Side-chain swaps in an antibody Fv against a bacterial DNA alkylation repair enzyme

The target is a bacterial DNA alkylation repair enzyme: MAHLTARMTNALKYFSIEDSEVTSAERLAIEIERKYSSRILGEVLQNIYVRYNDYPNMLIGICKSIGYFELNDVMPWGPTMLVGLLSHKNESVKEYAVAIVENWADVDLLPLLKNLDCASVWLKEYIQDVVSYLEECNVLRKEII

The starting Fv, with heavy (HC) and light (LC) chains each numbered sequentially: VH: QVQLVQSGAEVKKPGSSVKVSCKASGGIFRKYRISWVRQAPGQGLEWMGWILPILDKTNYAQKFQGRVIITADESSNTAYMELNSLKSEDTAVYYCAKRPSYSESSDPNVSRLLLGIWGQGTMVTVSS VL: DIVLTQTPLSLPVSLGDQASISCRSSQSVEESDGVPYLHWYLQKPGQSPKLLIYKVSNRASGVPDRFSGSGSGTDFTLKISRVEAEDLGVYFCSQYEDKERFTFGAGTKLELK

Predicted starting complex, target first:
Amino acid sequence: MAHLTARMTNALKYFSIEDSEVTSAERLAIEIERKYSSRILGEVLQNIYVRYNDYPNMLIGICKSIGYFELNDVMPWGPTMLVGLLSHKNESVKEYAVAIVENWADVDLLPLLKNLDCASVWLKEYIQDVVSYLEECNVLRKEII
Amino acid sequence: QVQLVQSGAEVKKPGSSVKVSCKASGGIFRKYRISWVRQAPGQGLEWMGWILPILDKTNYAQKFQGRVIITADESSNTAYMELNSLKSEDTAVYYCAKRPSYSESSDPNVSRLLLGIWGQGTMVTVSS
Amino acid sequence: DIVLTQTPLSLPVSLGDQASISCRSSQSVEESDGVPYLHWYLQKPGQSPKLLIYKVSNRASGVPDRFSGSGSGTDFTLKISRVEAEDLGVYFCSQYEDKERFTFGAGTKLELK
């Protein structure tokens, strides 16, 4: 646990937002989930989230790492961390968290977007686009028994 | 208004690879989900995959899994589609496209579940 | 996976004719508002596809009244009341699939006799 947290912390410290290729942090998150478990990955990321909450670039790296996985692969810790990331004071962290909601496209996540406090026009527009997208996905649901 | 501008036509030999670029302008590229669609001469449209650049998340059509690599560079507002192990059947026009966004339309009823903005297309010819 | 079958594949016309293009879906998708997410695109020669009709019958911005869409279940139709030269090209129907995947018909080429 402490060794994995230290490795992941180090990978996140060298994360660069402008280089949008798969990061060493994302590759390490995939390795941890594959070799150990989703639960262990969740514990690692939660520890870092708590310790480095004032480091927006590290939290963005966490968002990109979570965003690799599908919702079912990160239950139950994924949505719990998403709540914290969406509520973060830094608007870039919020933006990346909104992208996770878009990627998962699960209508049950819509309430998480409804009460977000955001100041910027671009983030308000992005949130509206994601809300509209998810609402249409919900209308299009296949197979109601 | 968002525009998608693609790289120029290419002629390739079988067994080689091609990498087509798609540069976005007029918006915030990192949040745009960019789809790639191809059209063989005289044929219909075939969805290949997409990328969501902000998360580096991709989704590929099963037919292209293992041969297609879709990437993005946020610093240049550019998405890329690389197709490997080319065959003559891969001769097509390759398009990038994206869904409409709220800021791109005054019609609140326009669907978000369609491809509304298209690049001009890139002809890739695979000649043996 | 959904298969969209368009008929005819080629539709020769004279200017001023009515034109009718069919799209049949292999599967119906249940929707709470009763309107399937089936769309029509026009691809003019040398151009990329452009949205023409969305959600069966809604004209995209700038699309003339001579274009109309209809249908339900698995059967959908695009009609042009009076064909003009600018209408020539290939018409595609399209349906949204899960996770922003898309299916397209093979196309119907509207061309002069």

Every structure here is computed, and each effect on binding is judged from the modelled interface rather than measured.

What does HC I54K do?

Result: The mutant is predicted to bind far worse and is dropped. HC Ile54, in CDR-H2, rests against the target's helical residues Glu95, Tyr96 and Ala99, while the lysine version cannot be placed reliably. A long, charged side chain probably suits this patch poorly, despite the nearby glutamate.

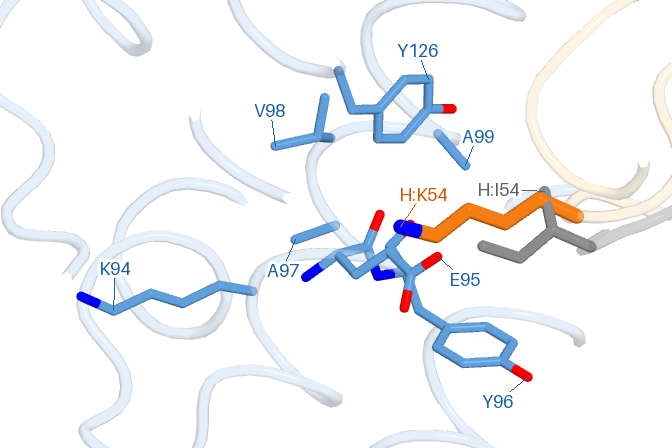
HC I54K, overlaid on the earlier pose near target Glu95, Tyr96 and Ala99, with the old side chain gray, the new one orange and target residues blue. Here and below, any dashes link polar atoms that lie close in one sampled model; the description keeps to bonds found in a majority of the models.

How does HC L52F fare?

Result: Predicted binding is improved, and this becomes the working design. In CDR-H2, leucine touches only target Glu102, whereas phenylalanine also reaches Ala99 and Asn103. HC Arg33 loses its salt bridge to target Glu102, and some packing elsewhere disappears, so the broader ring seems to offer a trade that pays in this setting.

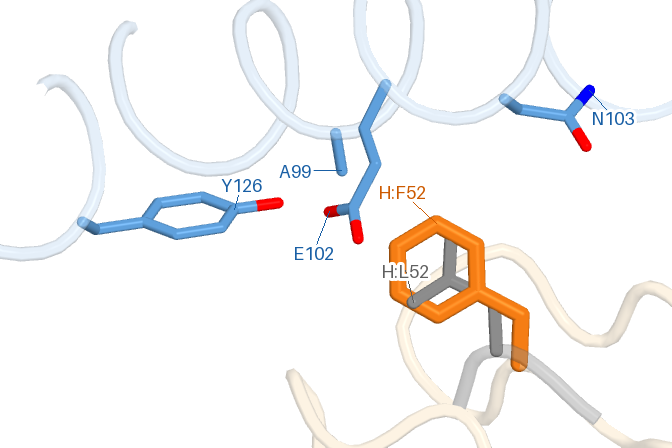
HC L52F beside target Ala99, Glu102 and Asn103.

What happens with LC E30L?

Result: Predicted binding is essentially unchanged, so the swap is left out. In CDR-L1, the glutamate only grazes target Glu143, while leucine settles against it, apparently to little benefit.

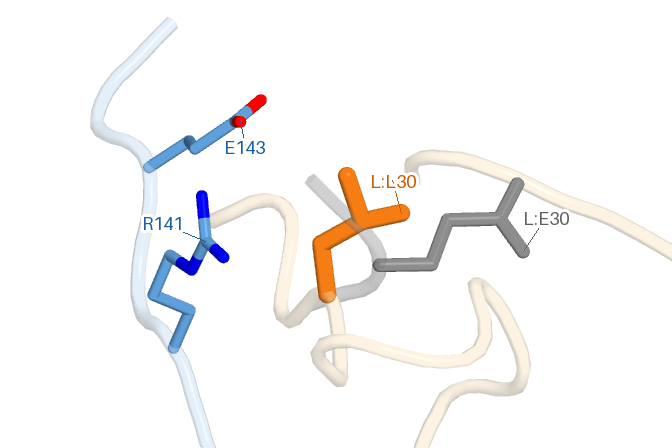
LC E30L beside target Arg141 and Glu143.

What about HC K31H together with LC E30L/Y37V/D98Y?

Result: The calculation favors this mutant, and all four swaps enter the working design. In CDR-H1, HC Lys31 lies against target Glu95 and Tyr126. Histidine keeps the tyrosine contact, hydrogen-bonds to Glu95 and meets target Trp122, a plausible fit for a polar ring between acidic and aromatic neighbors.

LC Leu30 merely brushes target Leu140. LC Val37 contacts that leucine, whereas the old tyrosine lay on target Glu136, which now forms a salt bridge with LC Lys55. In CDR-L3, LC Tyr98 leans on target Arg141, where aspartate had no lasting contact. No single swap can take the credit.

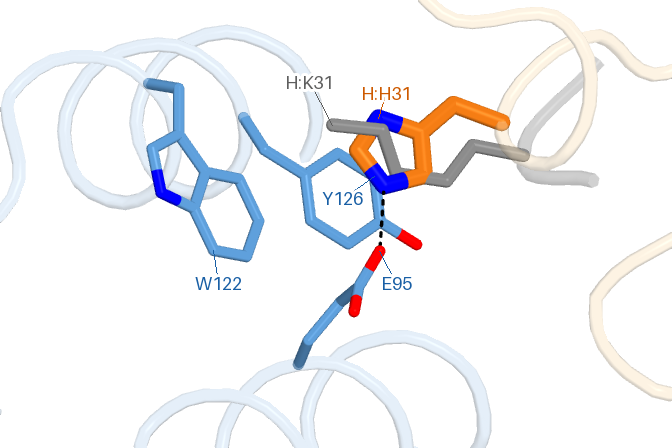
HC K31H beside target Glu95, Trp122 and Tyr126.

How does HC R30K compare?

Result: It is predicted to bind about as well, and the working design keeps arginine. Lysine preserves this CDR-H1 position's salt bridge to target Glu95 but loses the accompanying packing, suggesting that either positive side chain serves.

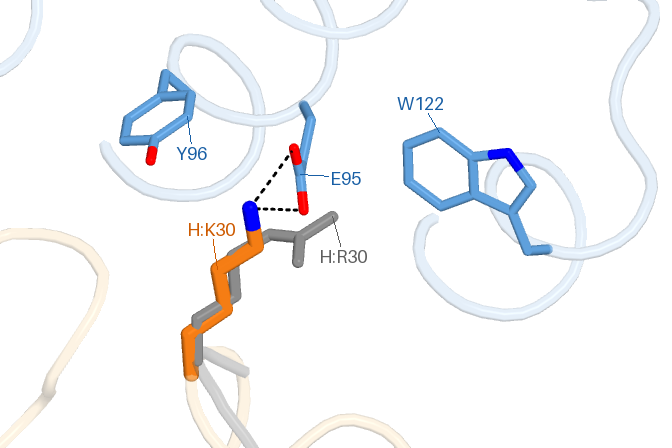
HC R30K beside target Glu95, Tyr96 and Trp122.

What follows from LC S32T?

Result: The calculation shows no clear preference, and serine stays. This CDR-L1 serine skims target Glu136 and Val139, while threonine hydrogen-bonds to the Glu136 backbone. Nearby LC residues also gain contacts with target Leu140 and Lys142, yet these additions bring no evident advantage.

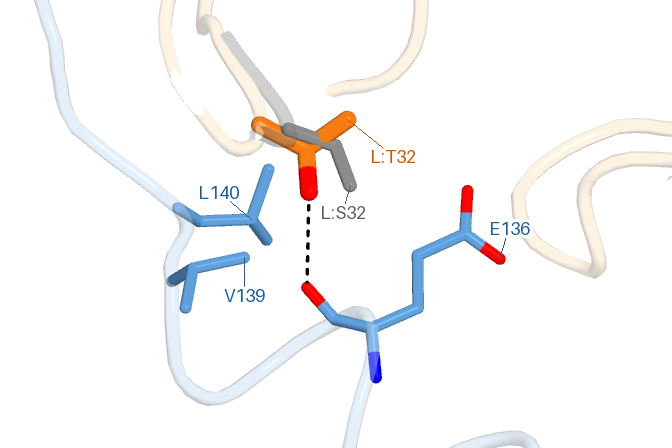
LC S32T beside target Glu136, Val139 and Leu140.

What does the reversal HC F52L do?

Result: Predicted binding holds roughly steady, and phenylalanine remains. Leucine gives up target Ala99 and Asn103, but HC Arg33 regains its salt bridge to target Glu102. The two arrangements may now balance, so the ring's earlier advantage seems to depend on the rest of the design.

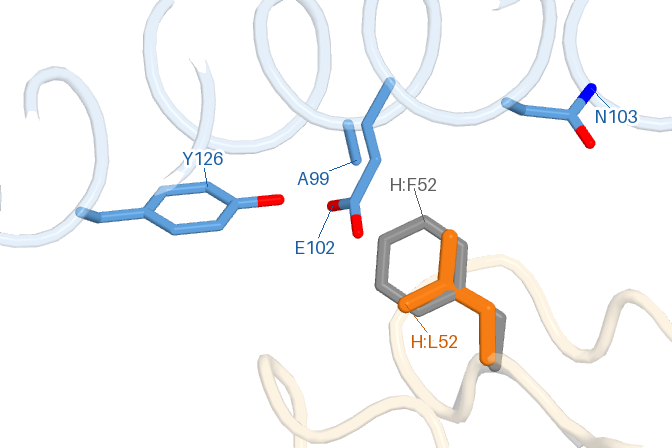
HC F52L beside target Ala99, Glu102 and Asn103.

How does HC R33I fare?

Result: Predicted binding is reduced, and the swap is discarded. In the working design, this CDR-H1 arginine only grazes target Glu102, Asn103 and Tyr133, and isoleucine just brushes Glu102. Such faint contacts do not explain the loss, though positive charge near the glutamate may matter.

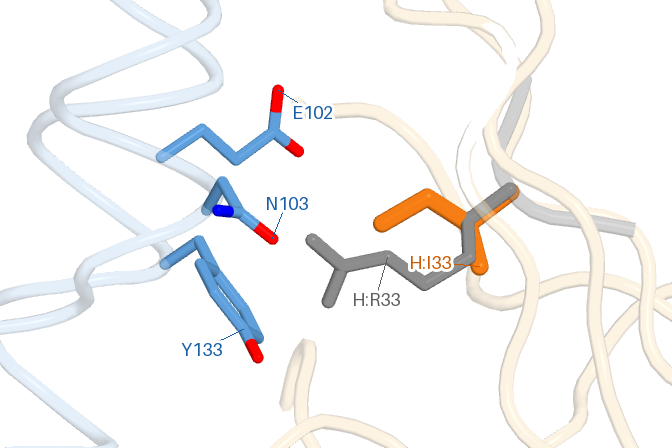
HC R33I beside target Glu102, Asn103 and Tyr133.

What comes of HC F52M/S103T with LC E31L/S32T?

Result: The mutant is predicted to bind much as before and is not adopted. HC Met52 keeps target Glu102 and Asn103 but loses Ala99, while HC Thr103, in CDR-H3, touches target Glu125 as serine does. LC Leu31 sits more firmly on target Val139 and Leu140, and LC Thr32 hydrogen-bonds to that valine's backbone. The HC Arg33 salt bridge returns, but HC Ile28 and Leu55 lose packing, so gains and losses may cancel.

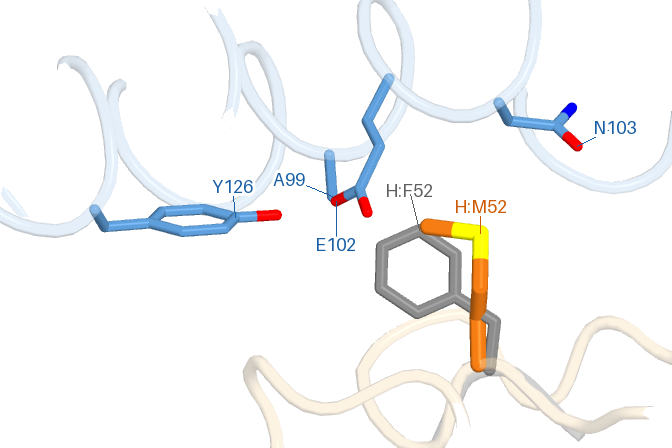
HC F52M beside target Ala99, Glu102 and Asn103.

What happens with HC Y102A?

Result: Predicted binding is about the same, and tyrosine is retained. Alanine loses this CDR-H3 ring's packing against target Gln128, Asp129 and Ser132, along with its hydrogen bond to Gln128. The backbone hydrogen bond to target Asp129 survives and may matter more than the side chain.

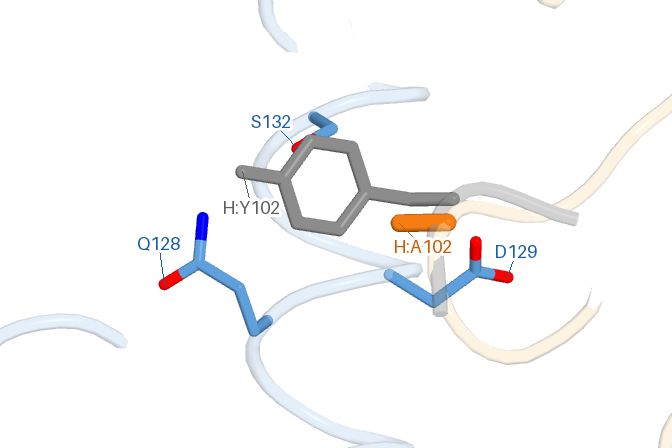
HC Y102A beside target Gln128, Asp129 and Ser132.

How does HC S103L/L113G with LC L30S/D33K compare?

Result: It is disfavored by the calculation and set aside. HC Leu103 contacts target Trp122, whereas serine met Glu125. Glycine at HC 113 removes CDR-H3 packing against target Tyr133 and Glu136, and neither LC Ser30 nor Lys33 makes a lasting contact. Losing the bulk of HC Leu113 is a plausible cause, but that swap is not tested alone.

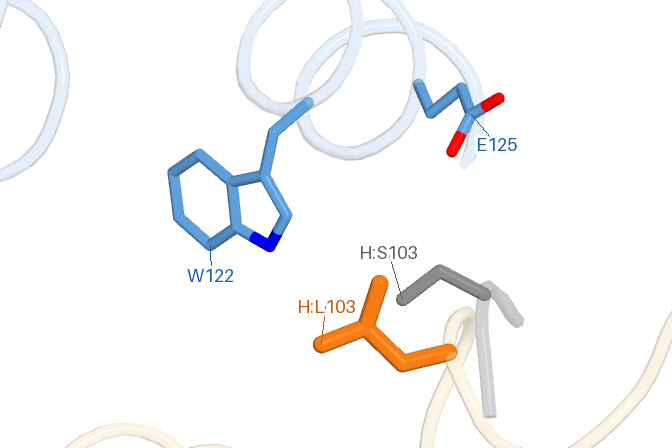
HC S103L near target Trp122 and Glu125, with the old binder overlaid on the new pose.

What does HC I28V do?

Result: The calculation rates it about level, so isoleucine stays. The shorter CDR-H1 side chain loses touch with target Trp122, while LC Gln27 and Ser28 gain contacts with target Lys142 and Glu143. The lost packing appears either minor or compensated.

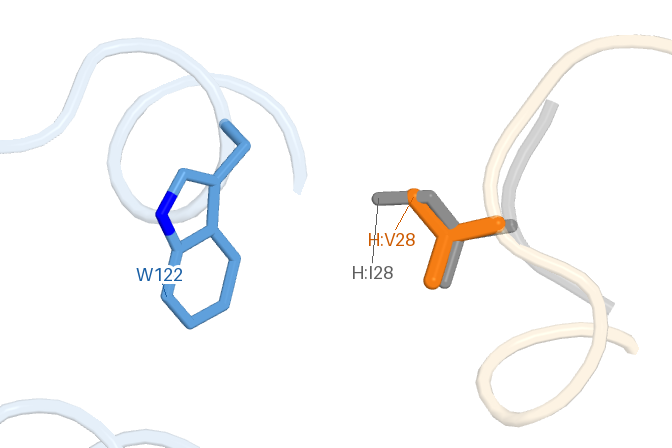
HC I28V beside target Trp122.

What about HC R33N/F52L/R99Y/R112D?

Result: Predicted binding is sharply reduced, and the working design stands. In CDR-H3, HC Arg99 normally forms a salt bridge with target Glu102, and both it and HC Arg112 lie against target Tyr133. The mutant has no trustworthy placement, so its contacts are unknown. Removing three arginines and adding an aspartate probably clashes with this acidic surface's need for positive charge.

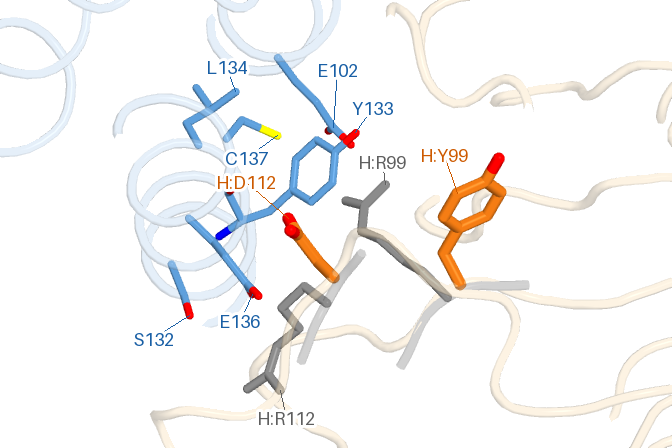
HC R99Y/R112D, overlaid on the earlier pose near target Glu102, Tyr133 and Glu136.

How does HC R30F/R99S/Y102R with LC S32P fare?

Result: This mutant is predicted to bind much worse and is not kept. HC Phe30 trades the salt bridge with target Glu95 for packing against Tyr96. HC Ser99 loses target Glu102 and Tyr133, and LC Pro32 makes no stable contact. HC Arg102 gains a salt bridge to target Asp129, and HC Arg33 one to target Glu102, evidently without making up the difference. The lost arginines are likely contributors, though the swaps cannot be separated.

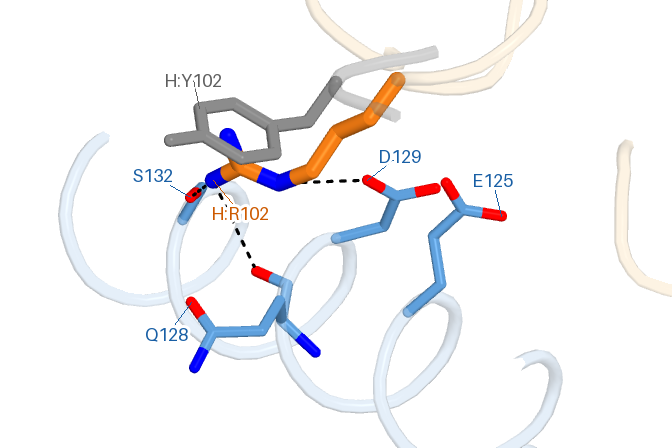
HC Y102R beside target Gln128, Asp129 and Ser132.

The best design overall carries HC K31H/L52F and LC E30L/Y37V/D98Y, has a confidently modelled interface, and is predicted to bind better than the start: VH: QVQLVQSGAEVKKPGSSVKVSCKASGGIFRHYRISWVRQAPGQGLEWMGWIFPILDKTNYAQKFQGRVIITADESSNTAYMELNSLKSEDTAVYYCAKRPSYSESSDPNVSRLLLGIWGQGTMVTVSS VL: DIVLTQTPLSLPVSLGDQASISCRSSQSVLESDGVPVLHWYLQKPGQSPKLLIYKVSNRASGVPDRFSGSGSGTDFTLKISRVEAEDLGVYFCSQYEYKERFTFGAGTKLELK

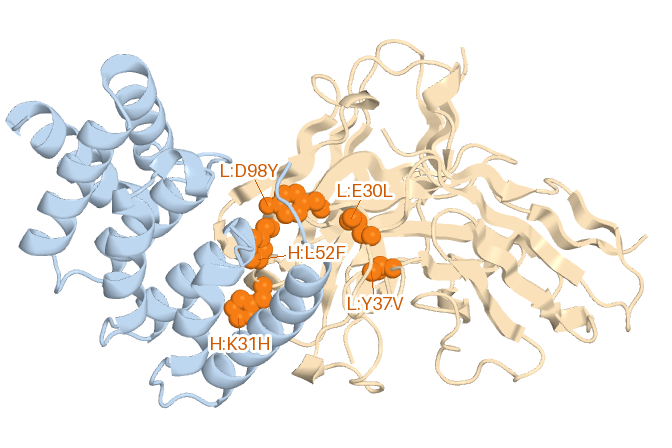
The final complex, with the target pale blue, the binder pale orange and side chains that differ from the start as orange spheres.

The predictions favor a binder that meets this target's glutamates with positive charge: arginine or lysine at HC 30 for Glu95, and HC Arg99, with HC Arg33 nearby, for Glu102. HC Lys57 and LC Lys99 also pair with target Glu70, and LC Lys55 with target Glu136, although those lysines are never varied.

They also favor hydrophobic packing, with HC Ile54 against target Tyr96 and Ala99 and probably HC Leu113 against target Tyr133. HC 52 accepts phenylalanine, leucine or, alongside other swaps, methionine. HC His31 and LC Leu30, Val37 and Tyr98 are favored as a group, while the side chains at HC 28 and 102 and LC 30 and 32 allow some latitude.

The calculations argue against lysine at HC 54, isoleucine at HC 33, and combinations that strip away the interface arginines or the bulk of HC Leu113.